Q: A tryptophan on a beta strand sits in the middle of this site on the snaclec stejaggregin-B subunit beta-2, from Trimeresurus stejnegeri.

The target sequence is: DWPSDWSSYDLYCYRVFQEKKNWEDAEKFCTQQHTDSHLVSFDSSEEADFVASKTFPVLNYDLVWIGLGSVWNACKLQWSDGTELKYNAWSAESECITSKSIDNQWFTRSCSQTYPFVCKFQA

The starting design, a 67-residue minibinder, is: LPKNVVEASKNYAVLRMYDEDGNPIYVLFSKKENKILAKMPESGEKYILPDGSVLSKEEVKKIIEED

In silico complex, binder last:
């Protein structure tokens, strides 16, 4: 018995949200939509293709957040003495993963950027 | 597994994707921490961690194999 605005595939329900949010806010939003709902994960190419069939009609070539990326807690790992990240390093807290709606290629993007997203929960 | 997954173990995966500039890269990803641990250009020889330290392809392969 799926909610009216969600699509089902196998044992899971999915919903595309066109409102752009940064990764953390998107993940938080997903967790508020249904018990155990999170940003989408893919167990197979077939699942990814199903989700793309739902995102492509409304988002075309746009990127969507997926559930692979730094969680907010990692972004707050800063010592009390103010020790900062090294100049030559990149920060994992700033790197999250998007999926391109048309072909499911994955792109890294700053977690602070805003994108549409897909939530997934197990029915 | 999705086509983006090159290798995977219980806690780790090597993923193929693209950086912000559109360049192909490999990523060592921690499933447990849900975060990118290291990145390497597709044509590169070493993964670079956030602090600038490096892991060779062989070290990453060992991490996957021993998991």
């Amino acid at each position: 018995d799926w909610p009216s605005d969600w699509s089902s595939y196998d044992l899971y329900c999915y919903r595309v949200f066109q409102e752009k949010k940064n990764w953390e806010d998107a993940e938080k939003f997903c967790t508020q939509q249904h018990t155990d709902s999170h940003l989408v994960s893919f167990d197979s190419s077939e699942e990814a293709d199903f989700v793309a069939s739902k995102t492509f009609p409304v988002l075309n070539y746009d990127l969507v957040w997926i559930g692979l990326g730094s969680v907010w807690n990692a972004c707050k790992l800063q010592w009390s003495d103010g020790t900062e990240l090294k100049y030559n390093a990149w920060s994992a807290e700033s790197e999250c993963i998007t999926s391109k709606s048309i072909d499911n290629q994955w792109f890294t993007r700053s977690c602070s950027q805003t994108y549409p997203f897909v939530c997934k929960f197990q029915a | 597994l999705p086509k983006n997954v090159v290798e995977a173990s219980k806690n780790y995966a090597v993923l193929r994707m693209y950086d912000e500039d559109g360049n192909p890269i490999y990523v060592l990803f921690s499933k447990k921490e849900n975060k990118i641990l290291a990145k390497m250009p597709e044509s590169g020889e070493k993964y670079i961690l956030p602090d600038g330290s490096v892991l060779s392809k062989e070290e990453v392969k060992k991490i996957i194999e021993e998991d």

How do they meet?

A: The complexes are computer models, so every structure and binding outcome here is predicted rather than measured. That tryptophan, target Trp106, touches binder Asn4, Leu15 and Met17. Binder Tyr18 pairs backbone to backbone with target Trp106 and Thr108, while binder Phe29 and Ile36 cover target Ile97.

Q: What does Ile25Leu do to the binder in the first trial?

A: Computed binding is about unchanged, so the start remains the working design. On the binder's third strand, isoleucine only grazes target Thr108 and leucine makes no lasting contact, so little seems to be at stake.

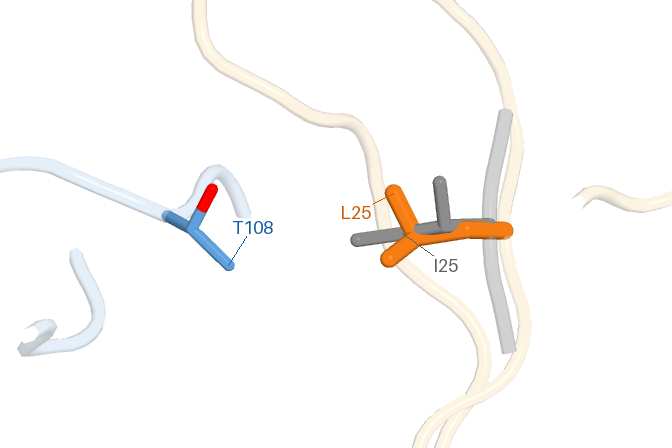
Ile25Leu beside target Thr108, with the old side chain gray, the new one orange and target residues blue. Throughout, dashed lines are the polar contacts of just the one model drawn; the description keeps to bonds found in a majority of the models.

Q: What about Lys46Glu?

A: Predicted affinity increases, and the change joins the working design. Neither residue at this fifth-strand position steadily touches the target, though binder Asn34 gains packing against target Gly69 and a backbone hydrogen bond with target Ser70. The charge reversal may act indirectly.

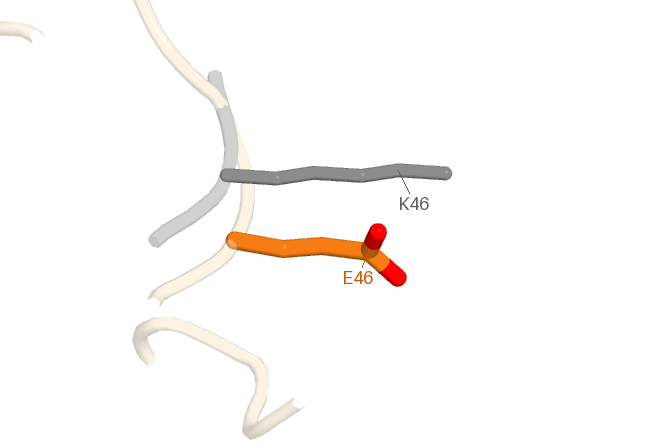
Lys46Glu, with no target residue near enough to draw.

Q: And Asn4Ser?

A: Computed binding goes down. Serine still touches target Trp106, but loses this loop's hydrogen bond to the backbone of target Asn104, probably because it is too short. Binder Lys3 also loses its backbone bond to target Ser45.

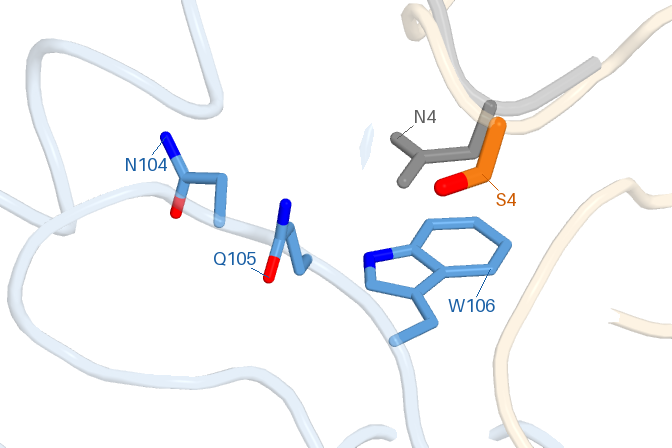
Asn4Ser with target Asn104, Gln105 and Trp106.

Q: How does Leu1Val/Pro2Arg/Phe29Glu/Lys39Asn fare?

A: Predicted affinity decreases sharply, and the binder shifts. Arginine abandons proline's seat on target Phe42, Asp43 and Ser44. Glutamate brings a charge where phenylalanine covered the hydrophobic target residues Leu68 and Ile97. Position 39 trades its salt bridge to target Glu95 for contacts with target Val71 and Trp72. Any of these could contribute.

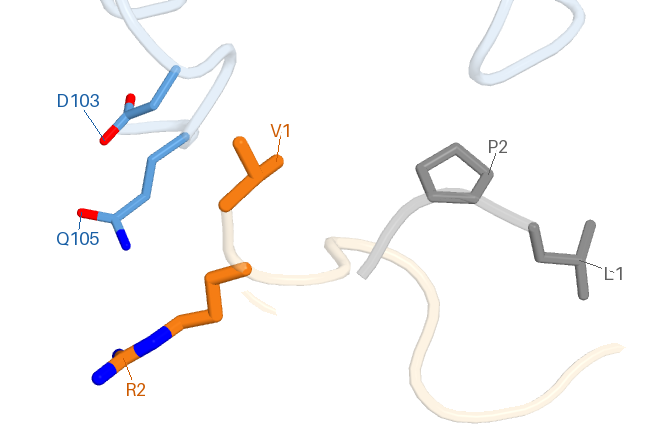
Pro2Arg and Leu1Val near target Asp103 and Gln105, with the old binder laid onto the new pose.

Q: What comes of Leu15Arg/Tyr18Phe/Ile25Gln/Glu33Leu?

A: Computed binding goes down steeply. No reliable arrangement emerges, so the new contacts are unknown. Putting charged arginine where leucine lay against target Trp106 is one plausible cause, but this trial doesn't isolate it.

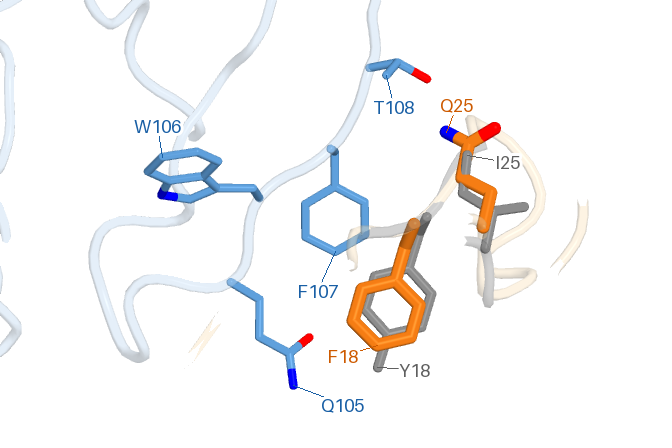
Tyr18Phe and Ile25Gln with target Gln105 through Thr108.

Q: And Leu1Met/Tyr18Glu/Asp67Gln?

A: There is a large decrease in predicted affinity. The contacts explain little: both chain ends stay marginal, and glutamate keeps tyrosine's partners, while binder Glu20 moves a hydrogen bond from target Ser110 to Gln113. A carboxylate may simply cover target Phe107 less well than an aromatic ring does.

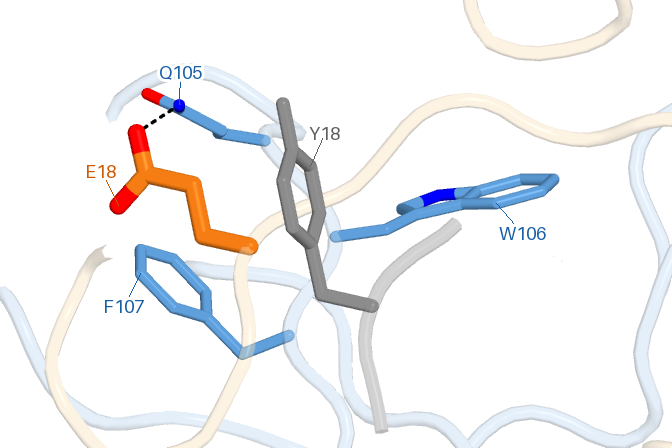
Tyr18Glu with target Gln105, Trp106 and Phe107.

Q: What happens with Asn4Phe?

A: Computed binding goes down a long way. The ring touches target Trp106 but cannot hydrogen-bond to target Asn104, and binder Pro2 and Lys3 lose contacts with target Phe42, Ser44 and Ser45. Together with the serine result, this suggests that asparagine's amide positions the whole loop.

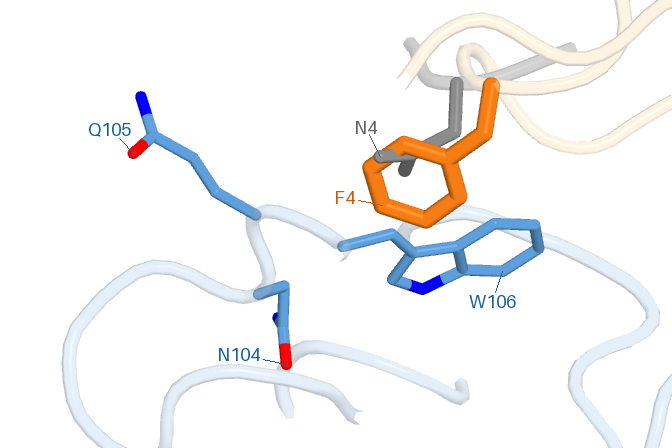
Asn4Phe with target Asn104, Gln105 and Trp106.

Q: How about Lys35Ile/Pro50Ile/Lys61Glu?

A: Predicted affinity increases, and all three changes are carried forward. Their own contacts don't show why: position 35 stays peripheral, position 50 leaves target Trp90, and position 61, in the helix, has no stable partner. Elsewhere, binder Pro2 reaches target Trp106 and binder Met17 reaches target Phe107, so the central patch may sit more snugly.

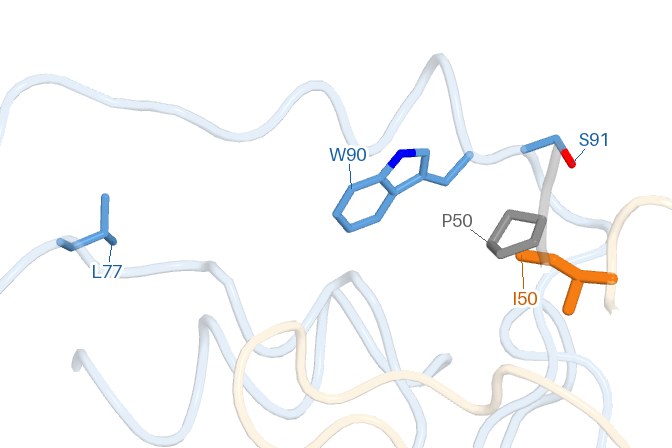
Pro50Ile with target Leu77, Trp90 and Ser91.

Q: What does Pro2Lys/Leu15Ile/Tyr18Ile/Asn34Asp do?

A: It sends computed binding far down. Lysine loses proline's packing, and position 18 loses its hydrogen bond to target Gln105. Aspartate, lacking asparagine's side-chain donor, drops the bond to target Gly67, and the backbone pairing with target Ser70 goes too. Position 15 still meets target Trp106.

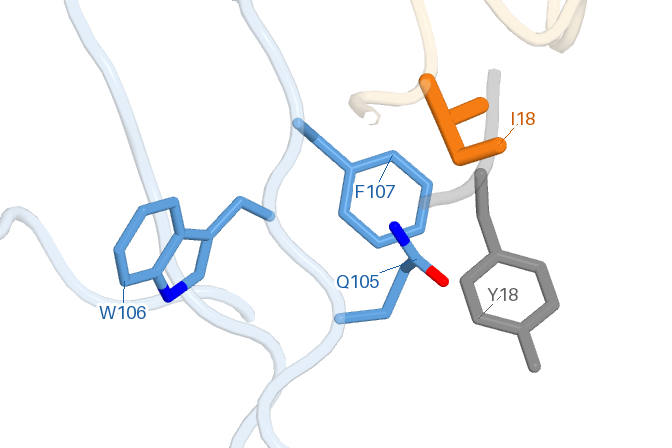
Tyr18Ile with target Gln105, Trp106 and Phe107.

Q: And Met17Ile?

A: Predicted affinity decreases greatly. The shorter, branched residue on the second strand keeps target Trp106 and Thr108 but misses Ile97 and Phe107. Binder Phe29 also leaves target Ile97, so in this setting the cost may come from uncovering that hydrophobic side chain.

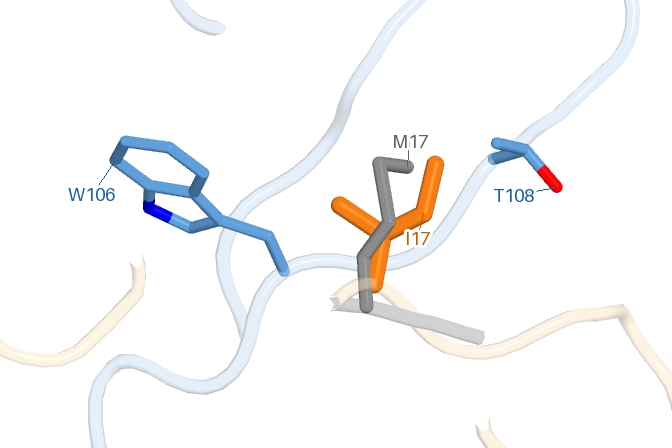
Met17Ile with target Trp106 and Thr108, the old binder laid onto the new pose.

Q: Where does Tyr18Val/Glu20Gln/Glu33Gln lead?

A: Computed binding goes down. Valine preserves the strand pairing but cannot hydrogen-bond to target Gln105, and binder Gln20 only brushes target Arg109, where glutamate rested. A new contact from binder Gln33 to target Leu77 apparently doesn't compensate.

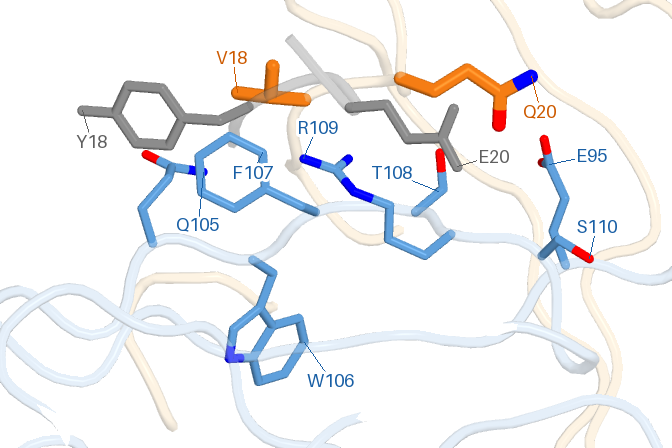
Tyr18Val and Glu20Gln with target Glu95 and Gln105 through Ser110.

Q: What about Pro2Val/Met17Phe/Tyr18Trp/Glu20Asp?

A: Predicted affinity decreases markedly. Phenylalanine reaches target Leu68 and Trp72, and aspartate forms a salt bridge with target Arg109, but the binder shifts. Position 2 leaves target Phe42 and Ser44, and binder Phe29 leaves target Leu68 and Ile97. The bulkier rings may win contacts at the expense of the overall fit.

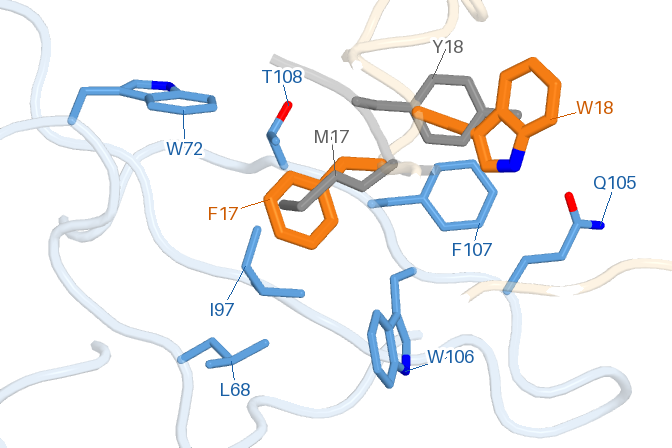
Tyr18Trp and Met17Phe near target Leu68, Trp72, Ile97 and Trp106, the old binder laid onto the new pose.

Q: And Tyr18Phe/Glu20Lys/Asn34Gly/Lys39Arg?

A: Computed binding goes down heavily. Removing tyrosine's hydroxyl removes the bond to target Gln105, lysine puts a like charge near target Arg109, and glycine gives up the hold on target Gly67, Leu68 and Ser70. Arginine does retain the salt bridge to target Glu95.

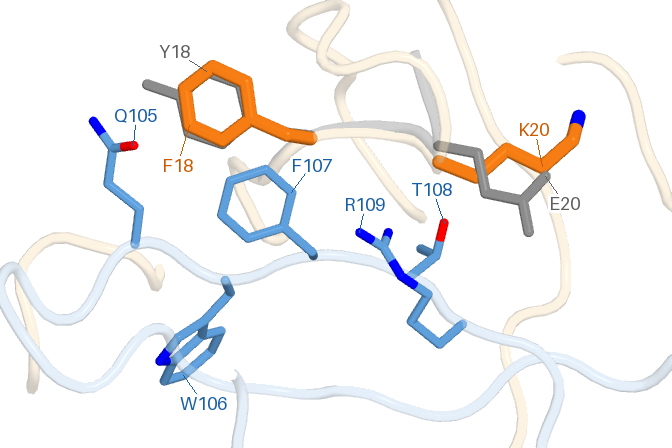
Tyr18Phe and Glu20Lys with target Gln105 through Arg109, the old binder laid onto the new pose.

Q: How does Tyr18Leu/Glu20Thr/Phe29Val turn out?

A: Predicted affinity decreases by a wide margin. Valine seems too small to reach target Leu68, Gly69 and Ile97 as phenylalanine did. Leucine also loses the bond to target Gln105, and threonine scarcely meets target Arg109, so the blame can't be assigned.

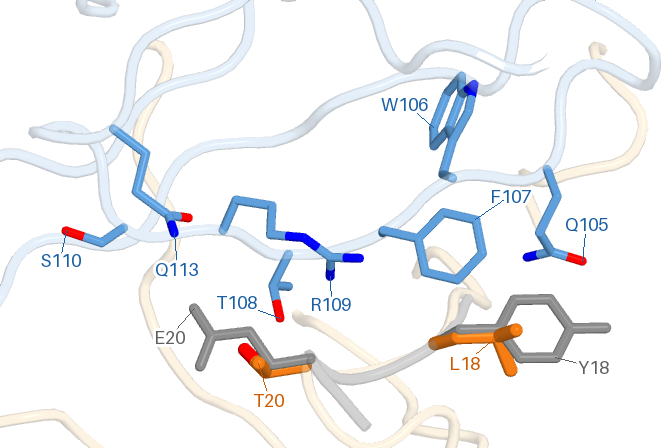
Tyr18Leu and Glu20Thr with target Gln105 through Ser110 and Gln113.

Q: What of Leu1Met/Tyr18Phe/Glu20Lys/Asn34Gly?

A: Computed binding goes down. The bonds to target Gln105, Gly67 and Ser70 disappear again, but methionine's backbone pairs with target Asp43. That bond, or keeping binder Lys39, may explain why the drop is milder than in the related trial with Lys39Arg.

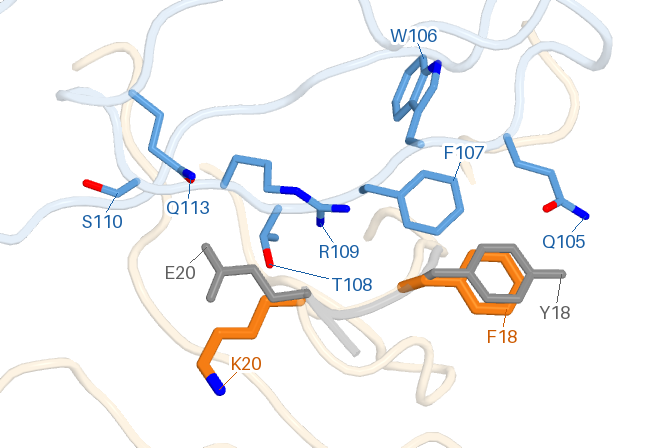
Tyr18Phe and Glu20Lys with target Gln105 through Ser110 and Gln113.

Q: And Glu20Pro?

A: A steep decrease in predicted affinity follows. Proline removes the negative charge beside target Arg109 and only skims that residue. Its rigid ring may also reshape the loop and disturb the seating, since binder Pro2 loses target Phe42 and Trp106.

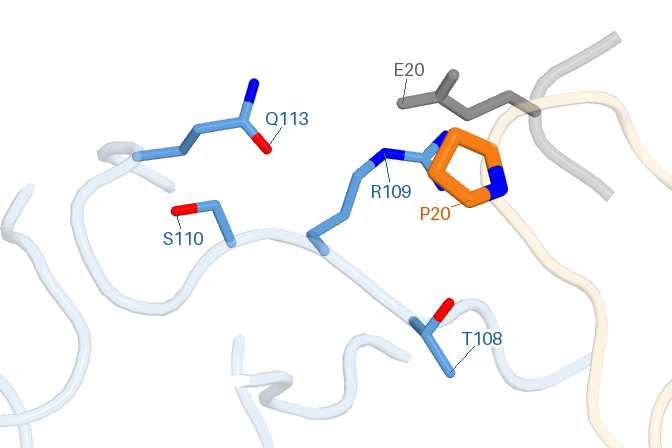
Glu20Pro with target Thr108, Arg109, Ser110 and Gln113.

Q: What happens with Arg16His/Met17Ile/Ile35Arg/Lys62Arg?

A: Computed binding goes up, making this the working design. Positions 16, 35 and 62 have little or no target contact, but isoleucine at 17 now reaches target Ile97. Binder Lys3 gains target Asp103 and Asn104, and binder Val5 meets target Trp106, although binder Tyr18 loses its bond to target Gln105. Since Met17Ile alone was costly, its companions presumably alter how it fits.

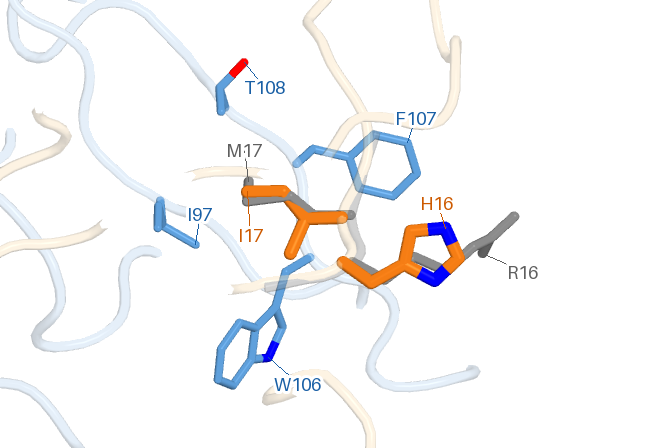
Met17Ile and Arg16His with target Ile97, Trp106, Phe107 and Thr108.

Q: How about Pro2Thr/Ile17Met/Glu20Ala/Ile36Met?

A: Predicted affinity decreases. Methionine at 17 keeps the same partners, and at 36, on the fourth strand, it adds target Trp90 and Thr108. However, threonine loses target Asp43 and Trp106, and alanine hardly reaches target Arg109. Those losses may outweigh the extra packing.

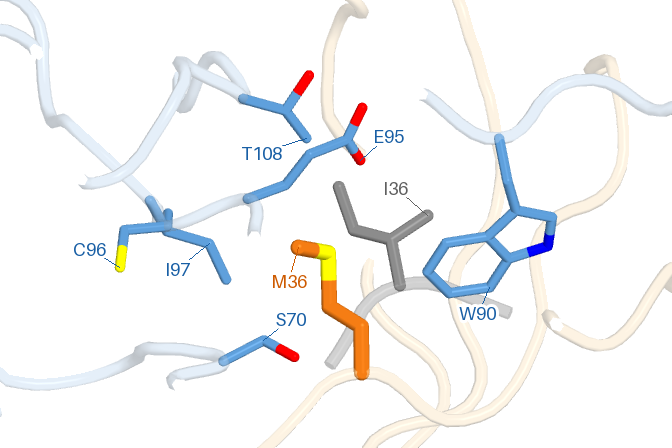
Ile36Met with target Trp90, Glu95, Ile97 and Thr108.

Q: And Asn4Ala/Leu15Arg/Phe29Gln/Asn34Ile?

A: Computed binding goes down drastically, leaving no dependable complex to inspect. The changes remove amides that bonded to the target backbone, and put polar groups where hydrophobic ones met target Trp106, Leu68 and Ile97. Both trials without a reliable pose include Leu15Arg, which is suggestive but doesn't isolate it.

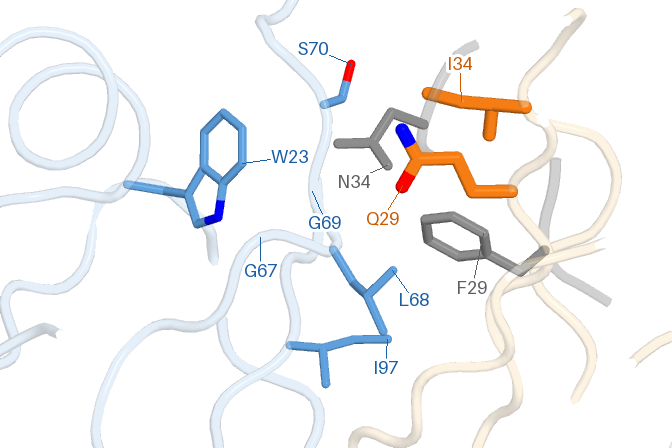
Asn34Ile and Phe29Gln near target Trp23, Gly67 through Ser70 and Ile97, the variant laid onto the earlier design's pose.

Q: Which design comes out best overall?

A: It is the one carrying Arg16His/Met17Ile/Lys35Arg/Lys46Glu/Pro50Ile/Lys61Glu/Lys62Arg, whose predicted affinity increases greatly over the start, with a confidently modeled interface.

Its sequence is: LPKNVVEASKNYAVLHIYDEDGNPIYVLFSKKENRILAKMPESGEEYILIDGSVLSKEEVERIIEED

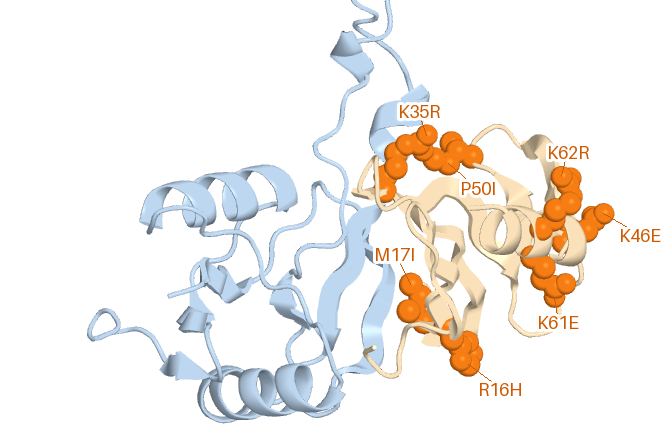
The final complex, target pale blue and binder pale orange, with side chains that differ from the start as orange spheres.

Q: So what does this target want from a binder?

A: The predictions favor a strand that pairs with target Trp106 and Thr108, with binder Tyr18 lying over target Gln105 and Phe107. They favor hydrophobic cover for target Trp106 from binder Pro2, Val5, Leu15 and position 17, where the choice of methionine or isoleucine depends on context, and for target Ile97 from binder Phe29 and Ile36. Around that core, they favor asparagines at binder positions 4 and 34 to bond with the target backbone, binder Glu20 beside target Arg109, and a positive residue at 39 facing target Glu95.

They disfavor replacing binder Asn4 or putting proline at 20. On the weaker evidence of combined changes, they also disfavor charging, shrinking or crowding the hydrophobic patch. Most of the retained changes lie outside the direct contacts, so the predictions support preserving the core while varying its surroundings.